The surface covered by this minibinder centers on a helix of its target, an AP2 domain-containing protein from Streptomyces, and takes in a neighboring strand and loops. It offers nonpolar side chains bordered by charged ones. The binder meets it with two helices and the loop between them. All structures and binding effects described here are inferred by computation, not observed.

Target sequence: MVGVEQVTNNETRRYELGDPNQECRYPVRFNGLHIGRIYRWHGVWYAVPAGQNEEIRVAAGSVGKELAAGYLVAMYELRQITPQNSEEDQETAPRELVGPVPLLHPRMPATPRNTEAARKAMDGLAEFLWTPLGGYPGADNPWFLRCQLCGWQGPRYWSHLRGRNGNPPSTFRHPGCLDADKVRAAIAVYGK

Starting design: MSEEEKEKKKRRKLILANINYVISSAANHVATIRESDDVDPKFSKRALKGYIKRLKELVDEIQ

This is the structural model for those sequences.
């Protein structure tokens, strides 16, 4: 009886990607069901099937996002993922924080070096009028932040915000924010 | 043809359609990972084993 009555629809196998949570993990839905999460860490996309703790390293680069989500769809269609109902997807919508933000992202080892780096990053972030909504993930990993100029929330990279490789800090904040001239006027670090 | 025979034929057609879908999906997956140098080979192996497992199940259900 298993599988006989279940013809997979090939025409609309597109998944839906929800907003990231405070750890920058994106829920994946297929046919209204939560089938897992994907996230990026050190340039590599990972997939986490629903109801499982294993984090599957998929691929680096821009294609890795599609491959990670596509893997979850494929495994669901192959009956290797037990989906969860859509109510759990509601928890990934950005909202006001309840309680203190941790100093370090859960994937960051709690060493004195990382603790020091996180404190410096938090201080620097405040100078650029960003509010952390999740723990510090390192300069080259996505950090869930709120823009104090317009209230936008989402992942940004500390290495891009602070400036790197001889380049000054970018006045680009996020899509739809203030123009560069207005950013310079609003943020003392740029005004000199 | 008896009602049982019609139902058996219908089920056989559905199994074959599912087999075709799994084969096509596996082929697309292979084509995609061949075009990327950054795909983790452990991921490729895990994904392909999933397709193989499903195909074996479907073939075993052919009546």
């Amino acid at each position: 009886m298993v599988g006989v009555e279940q013809v997979t629809n090939n025409e609309t196998r597109r998944y839906e990607l929800g907003d990231p949570n405070q750890e920058c993990r994106y829920p994946v839905r297929f046919n209204g069901l939560h089938i897992g999460r994907i996230y990026r860490w050190h340039g590599v996309w990972y997939a986490v099937p629903a109801g499982q703790n294993e984090e599957i390293r998929v691929a680096a680069g821009s294609v890795g996002k599609e491959l990670a989500a596509g893997y979850l769809v494929a495994m669901y269609e192959l009956r290797q993922i037990t989906p969860q109902n859509s109510e759990e997807d509601q928890e990934t919508a950005p909202r006001e924080l309840v309680g203190p933000v941790p100093l370090l992202h859960p994937r960051m080892p709690a060493t004195p070096r990382n603790t020091e780096a996180a404190r410096k990053a938090m201080d620097g972030l405040a100078e650029f009028l960003w509010t952390p909504l999740g723990g510090y993930p390192g300069a080259d990993n996505p950090w869930f932040l709120r823009c104090q100029l317009c209230g936008w929330q989402g992942p940004r990279y500390w290495s891009h915000l602070r400036g790197r490789n001889g380049n000054p800090p970018s006045t680009f904040r996020h899509p739809g924010c203030l123009d560069a001239d207005k950013v310079r006027a609003a943020i003392a670090v740029y005004g000199k | 043809m008896s009602e049982e025979e019609k139902e058996k034929k219908k089920r056989r057609k559905l199994i074959l359609a599912n087999i075709n879908y799994v084969i096509s999906s596996a082929a697309n997956h292979v084509a995609t990972i061949r075009e990327s140098d950054d795909v983790d080979p452990k991921f490729s192996k895990r994904a392909l084993k999933g397709y193989i497992k499903r195909l074996k199940e479907l073939v075993d259900e052919i009546q």

The first variant changes binder Arg11 and Arg54 to Lys. Arg11 lies against target Val4 and forms a salt bridge with Glu5, while Arg54, in the second helix, rests on target Leu78 and the like-charged Arg79. The variant is a poorer predicted binder, with no reliable placement on the target. Both charges survive, so arginine's shape may matter at one or both sites.

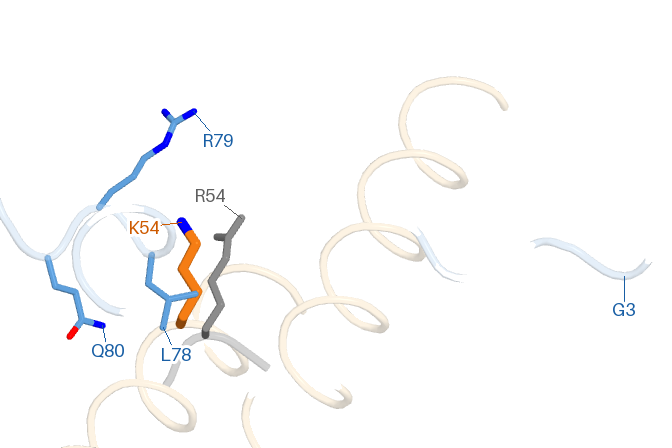
Arg54 to Lys near target Leu78, Arg79 and Gln80, with the old side chain gray, the new one orange and target residues blue. Only one of the repeated predictions is pictured each time, with dashes for its possible hydrogen bonds; a bond that most other predictions lack is treated as absent in the text.

Arg11 to Phe, made alone, replaces the same first-helix partner of target Val4 and Glu5. Predicted affinity is about unchanged. Phe11 only grazes target Met1, while binder Asn18 and Arg54 gain hydrogen bonds to the target backbone. The salt bridge seems dispensable, and the starting sequence remains the working design.

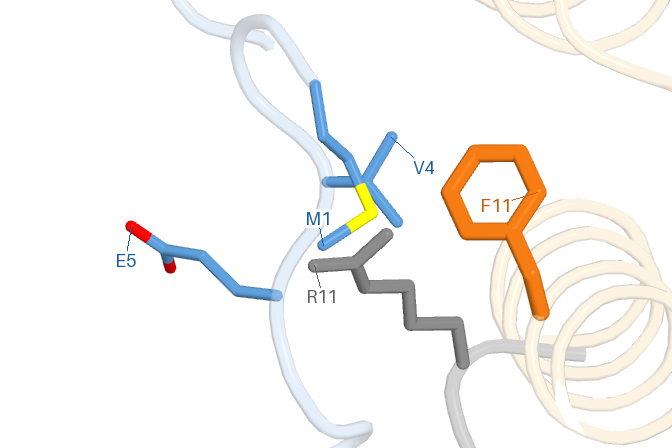
Arg11 to Phe beside target Met1, Val4 and Glu5.

Next come Lys9 to Glu, Thr32 to Gln and Arg46 to Ile. In the first helix, Lys9 has no lasting contact and Thr32 touches target Leu67. In the second, Arg46 pairs with target Glu54 and leans on Ile56 and Tyr71. This combination is predicted to stabilize the complex and becomes the working design. The binder shifts, Glu9 stays free, Gln32 keeps Leu67, and Ile46 keeps Ile56 and Tyr71 without the salt bridge. An uncharged side chain may suit that nonpolar pair, though no single mutation can be credited.

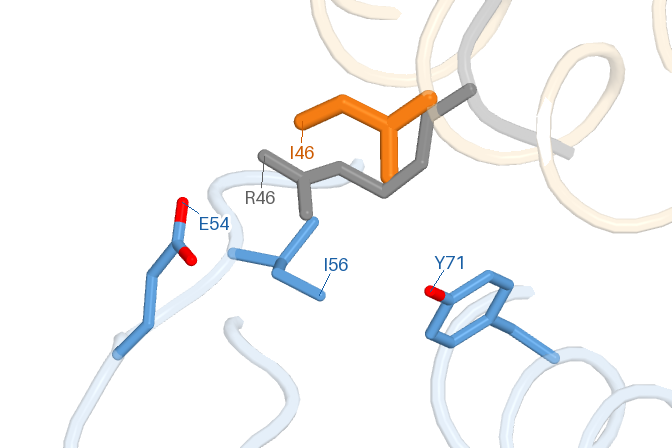
Arg46 to Ile among target Glu54, Ile56 and Tyr71.

Arg54 to Lys now appears by itself, at the contact with target Leu78 and Arg79. Predicted affinity is much lower, and the binder has no dependable pose. Arginine's broad, flat guanidinium group may lie against this surface in a way that lysine's small tip cannot.

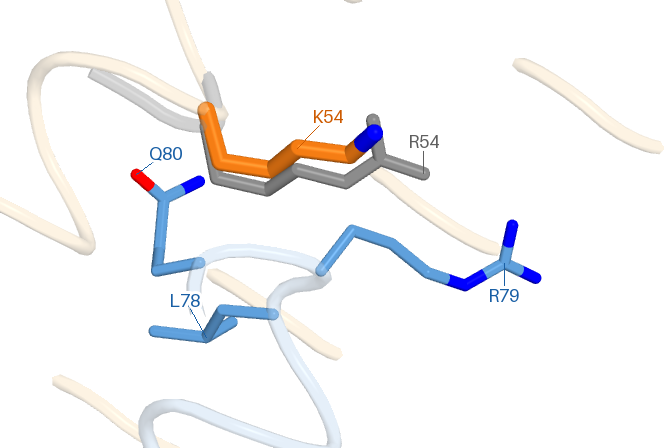
Arg54 to Lys, overlaid on the working design's pose, with target Leu78, Arg79 and Gln80.

Lys53 to Glu reverses the charge of a second-helix residue that just brushes target Gln80. The result is expected to be a far weaker binder, and its position on the target is uncertain. So light a contact does not explain the loss.

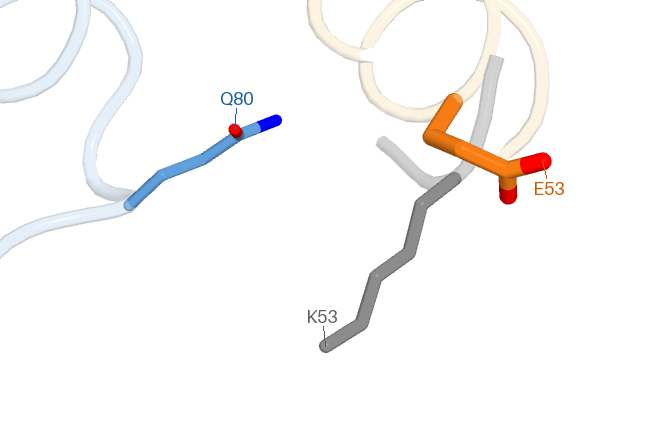
Lys53 to Glu near target Gln80.

Val22 to Met lengthens a first-helix side chain that sits against target Leu78. The mutation is predicted to destabilize the complex severely, and no convincing pose emerges. The space beside Leu78 may fit compact valine but not a long, flexible chain.

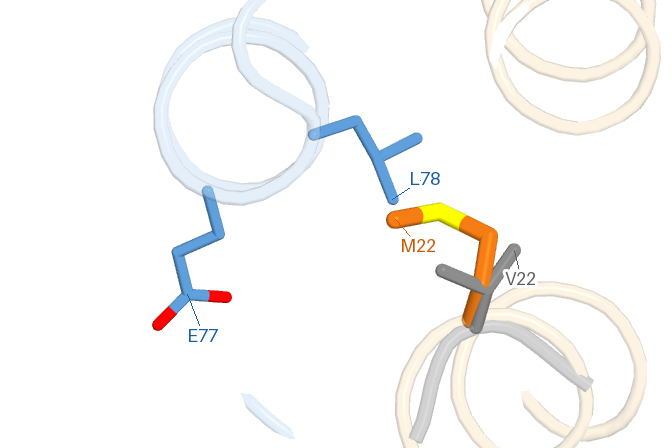
Val22 to Met, overlaid on the working design's pose, with target Glu77 and Leu78.

Gly50 to Trp alters the second helix where it passes lightly over target Met75, Leu78 and Gln80. This is a much poorer predicted binder, again without a trustworthy placement. Glycine has no side chain and probably permits a close approach that a large ring obstructs.

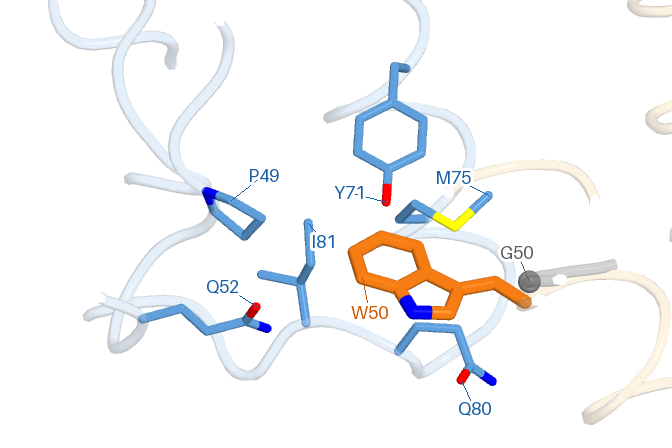
Gly50 to Trp, overlaid on the working design's pose, with target Tyr71, Met75 and Gln80.

His29 to Phe changes a first-helix residue with no consistent target contact. Predicted affinity is much higher, and the mutation joins the working design. Phe29 shows no consistent contact either, so the contacts leave the gain unexplained. A nonpolar ring might improve the binder's own packing.

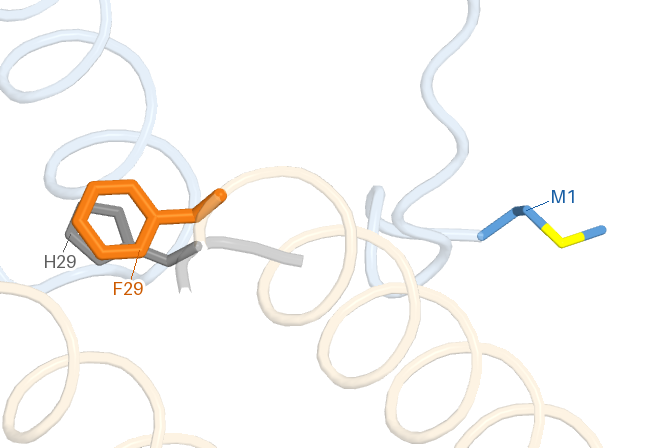
His29 to Phe, shown with target Met1.

Ile46 to Thr and Ala47 to Leu arrive together in the second helix. Both old residues touch target Tyr71, and Ile46 also touches Ile56. The variant is a better predicted binder, and both mutations are carried forward. The new residues keep those partners, and binder Phe29 now settles on target Leu67, Gly70 and Tyr71, although Gln32 leaves Leu67 and Tyr51 leaves Met75. Leucine may fill the space beside Tyr71 better than alanine, but its effect cannot be separated from threonine's.

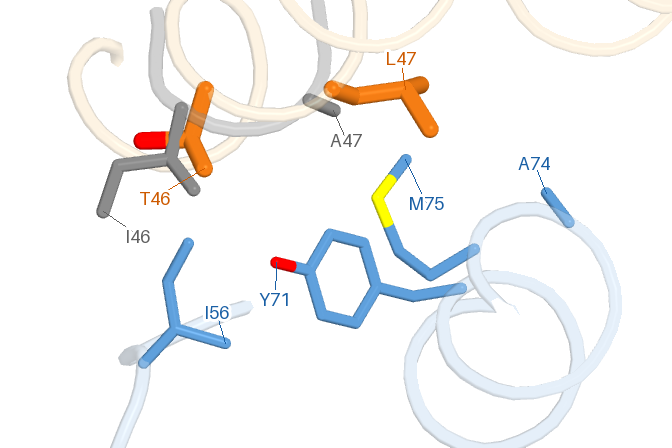
Ile46 to Thr and Ala47 to Leu, with target Ile56, Tyr71, Ala74 and Met75.

Another variant combines Thr46 to Val, Gly50 to Phe and Arg54 to Asn. Thr46 rests on target Ile56 and Tyr71, the Gly50 backbone hydrogen-bonds to Gln80, and Arg54 covers Leu78 and Arg79. The set is predicted to destabilize the complex greatly. Val46 hardly reaches Tyr71, Asn54 keeps Leu78 and hydrogen-bonds to Gln80, and Phe50 touches Tyr71, Ala74, Met75, Leu78 and Gln80. More contact need not mean a better fit: the ring may wedge the helices apart, though the other mutations could share the blame.

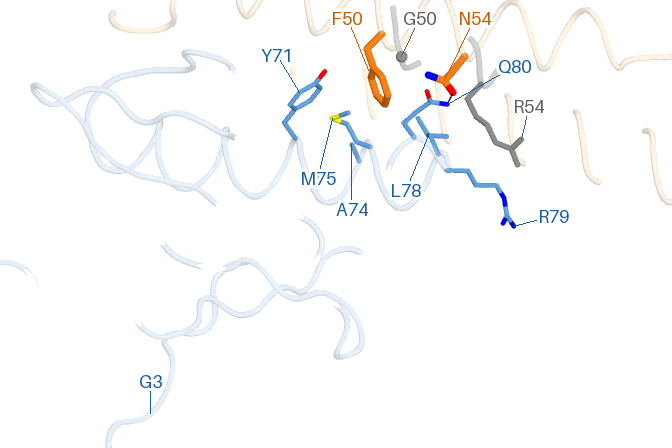
Gly50 to Phe and Arg54 to Asn, with target Tyr71, Met75, Leu78, Arg79 and Gln80.

Asn28 to Gln extends a first-helix residue that has no regular partner on the target. Predicted affinity holds level, and the working design stays as it is. Gln28 finds no partner either, as might be expected when one free amide replaces another.

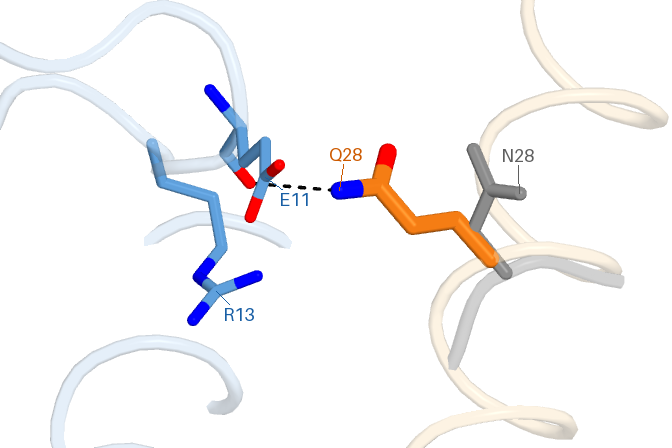
Asn28 to Gln near target Glu11 and Arg13.

Ala17 to Glu, Tyr51 to Trp and Arg54 to Lys follow. Ala17, in the first helix, makes no stable contact, whereas Tyr51 and Arg54 both lie on target Leu78, with Arg54 also on Arg79. A much weaker binder is expected. Glu17 reaches target Val7, Trp51 adds Ala74 and Lys54 retains Leu78, but binder Val22 loses Leu78 and Phe29 loses Gly70 and Tyr71. Tryptophan may crowd the first helix away, although Lys54 alone has already produced a large predicted loss.

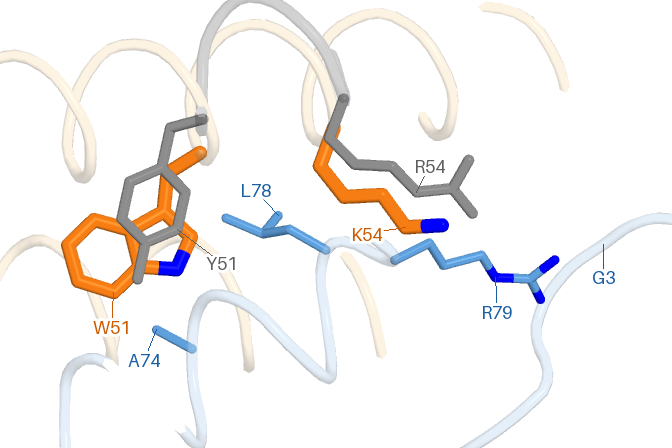
Tyr51 to Trp and Arg54 to Lys, with target Ala74, Leu78 and Arg79.

Tyr21 to Phe and Phe29 to Tyr move a hydroxyl group along the first helix. Tyr21 hydrogen-bonds to target Arg13 and Glu77, and Phe29 nestles against Leu67, Gly70, Tyr71 and Ala74. Predicted affinity is lower. Phe21 still touches Arg13 and Glu77 but cannot hydrogen-bond to them. Tyr29 bonds to Arg13 and the Gly70 backbone while giving up Tyr71, and binder Val22 slips off Leu78. The hydroxyl seems better placed at position 21, though neither mutation is tested alone.

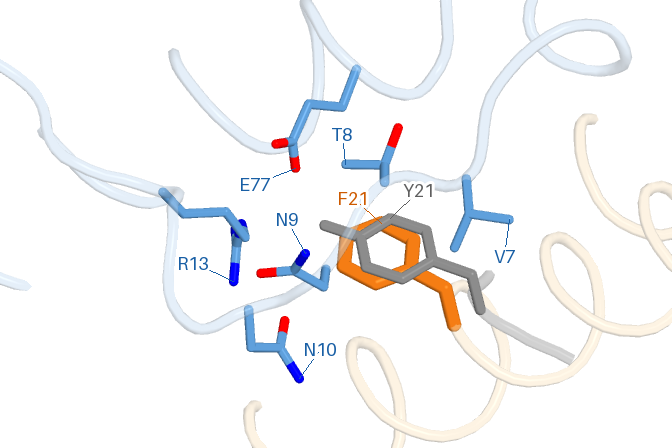
Tyr21 to Phe, with target Thr8, Asn10, Arg13 and Glu77.

Leu14 to Gln and Asn18 to Lys change first-helix residues that contacted the target in the starting design but no longer do so steadily. The variant is predicted to bind about as well, and it is not adopted. Gln14 remains free, and Lys18 comes near the like-charged target Arg79. This stretch now appears to contribute little.

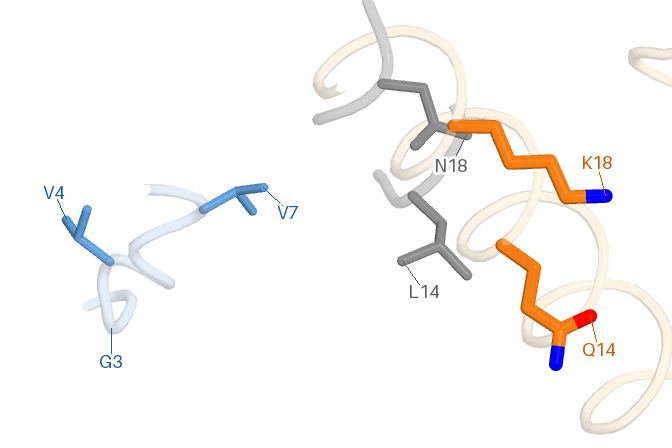
Leu14 to Gln and Asn18 to Lys, with target Gly3, Val4 and Val7.

Ser36 to Leu comes with Leu47 to Phe and Arg54 to Lys. Ser36, in the loop, skims target Val63 and Leu67, Leu47 sits on Tyr71, and Arg54 on Leu78 and Arg79. Together they give a far poorer predicted binder. Leu36 meets Val63, Phe47 spreads over Tyr71, Ala74 and Met75, and Lys54 stays on Leu78. The binder shifts, however, pulling Val22 off Leu78 and Phe29 off Leu67 and Gly70. Added bulk may be responsible, but Lys54 again clouds the interpretation.

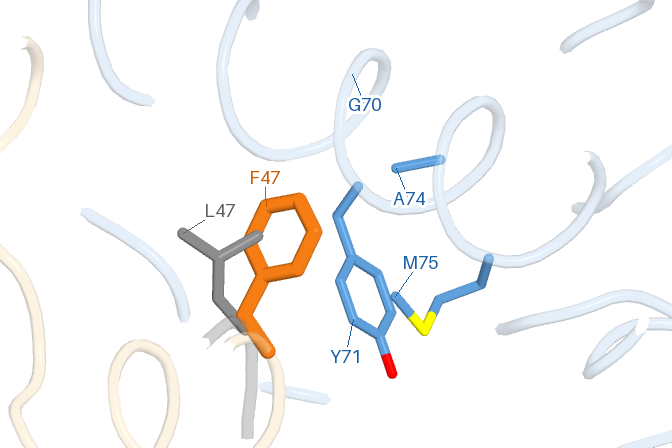
Leu47 to Phe, with target Gly70, Tyr71, Ala74 and Met75.

Val39 to Met changes a loop residue in faint contact with target Val58, Ala59 and Leu67. Predicted affinity is sharply lower. Met39 presses on Ala59 and Leu67, and binder Gln32 regains Leu67, but Val22 loses Leu78, and both Phe29 and Thr46 lose Tyr71. The longer side chain probably props the binder away from more valuable contacts.

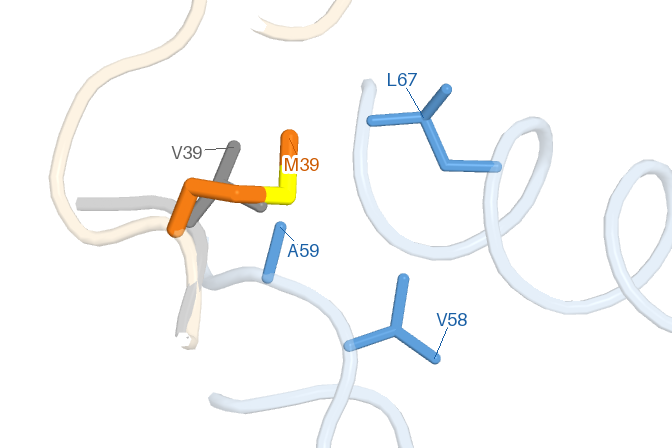
Val39 to Met, with target Val58, Ala59 and Leu67.

The best design overall carries Glu9, Phe29, Gln32, Thr46 and Leu47. It is a far better predicted binder than the starting design, and its interface is modelled with confidence.

Final design: MSEEEKEKEKRRKLILANINYVISSAANFVAQIRESDDVDPKFSKTLLKGYIKRLKELVDEIQ

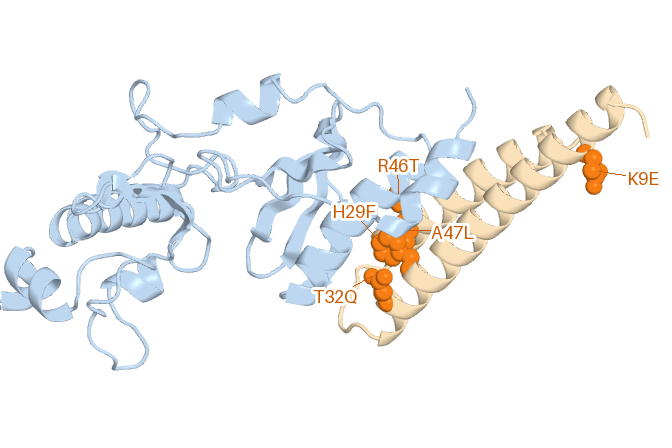
The final complex, with the target pale blue, the binder pale orange and the side chains that differ from the start as orange spheres.

For this target, the predictions favor close nonpolar packing along the helix from Leu67 to Leu78. Around target Tyr71, that means binder Phe29, Phe43 and Leu47, with an uncharged residue such as Thr at 46. Target Leu78 is best covered by a compact Val22, with Tyr51 and Arg54. At the polar edges, the favored design keeps the Tyr21 hydroxyl for target Arg13 and Glu77, and Asp40 for a salt bridge to Arg57 and a backbone bond to Val58, although Asp40 and Phe43 are never varied.

The predictions also favor Gly at binder position 50 and Lys at 53, while positions 11, 14, 18 and 28 look tolerant. They argue against Lys at 54, Glu at 53 and extra bulk at 22, 39 or 50. Large rings at 47 and 51 are suspect too, though seen only alongside Lys54. A bigger side chain often finds new contacts here while existing ones are lost, so judge each mutation across the whole interface.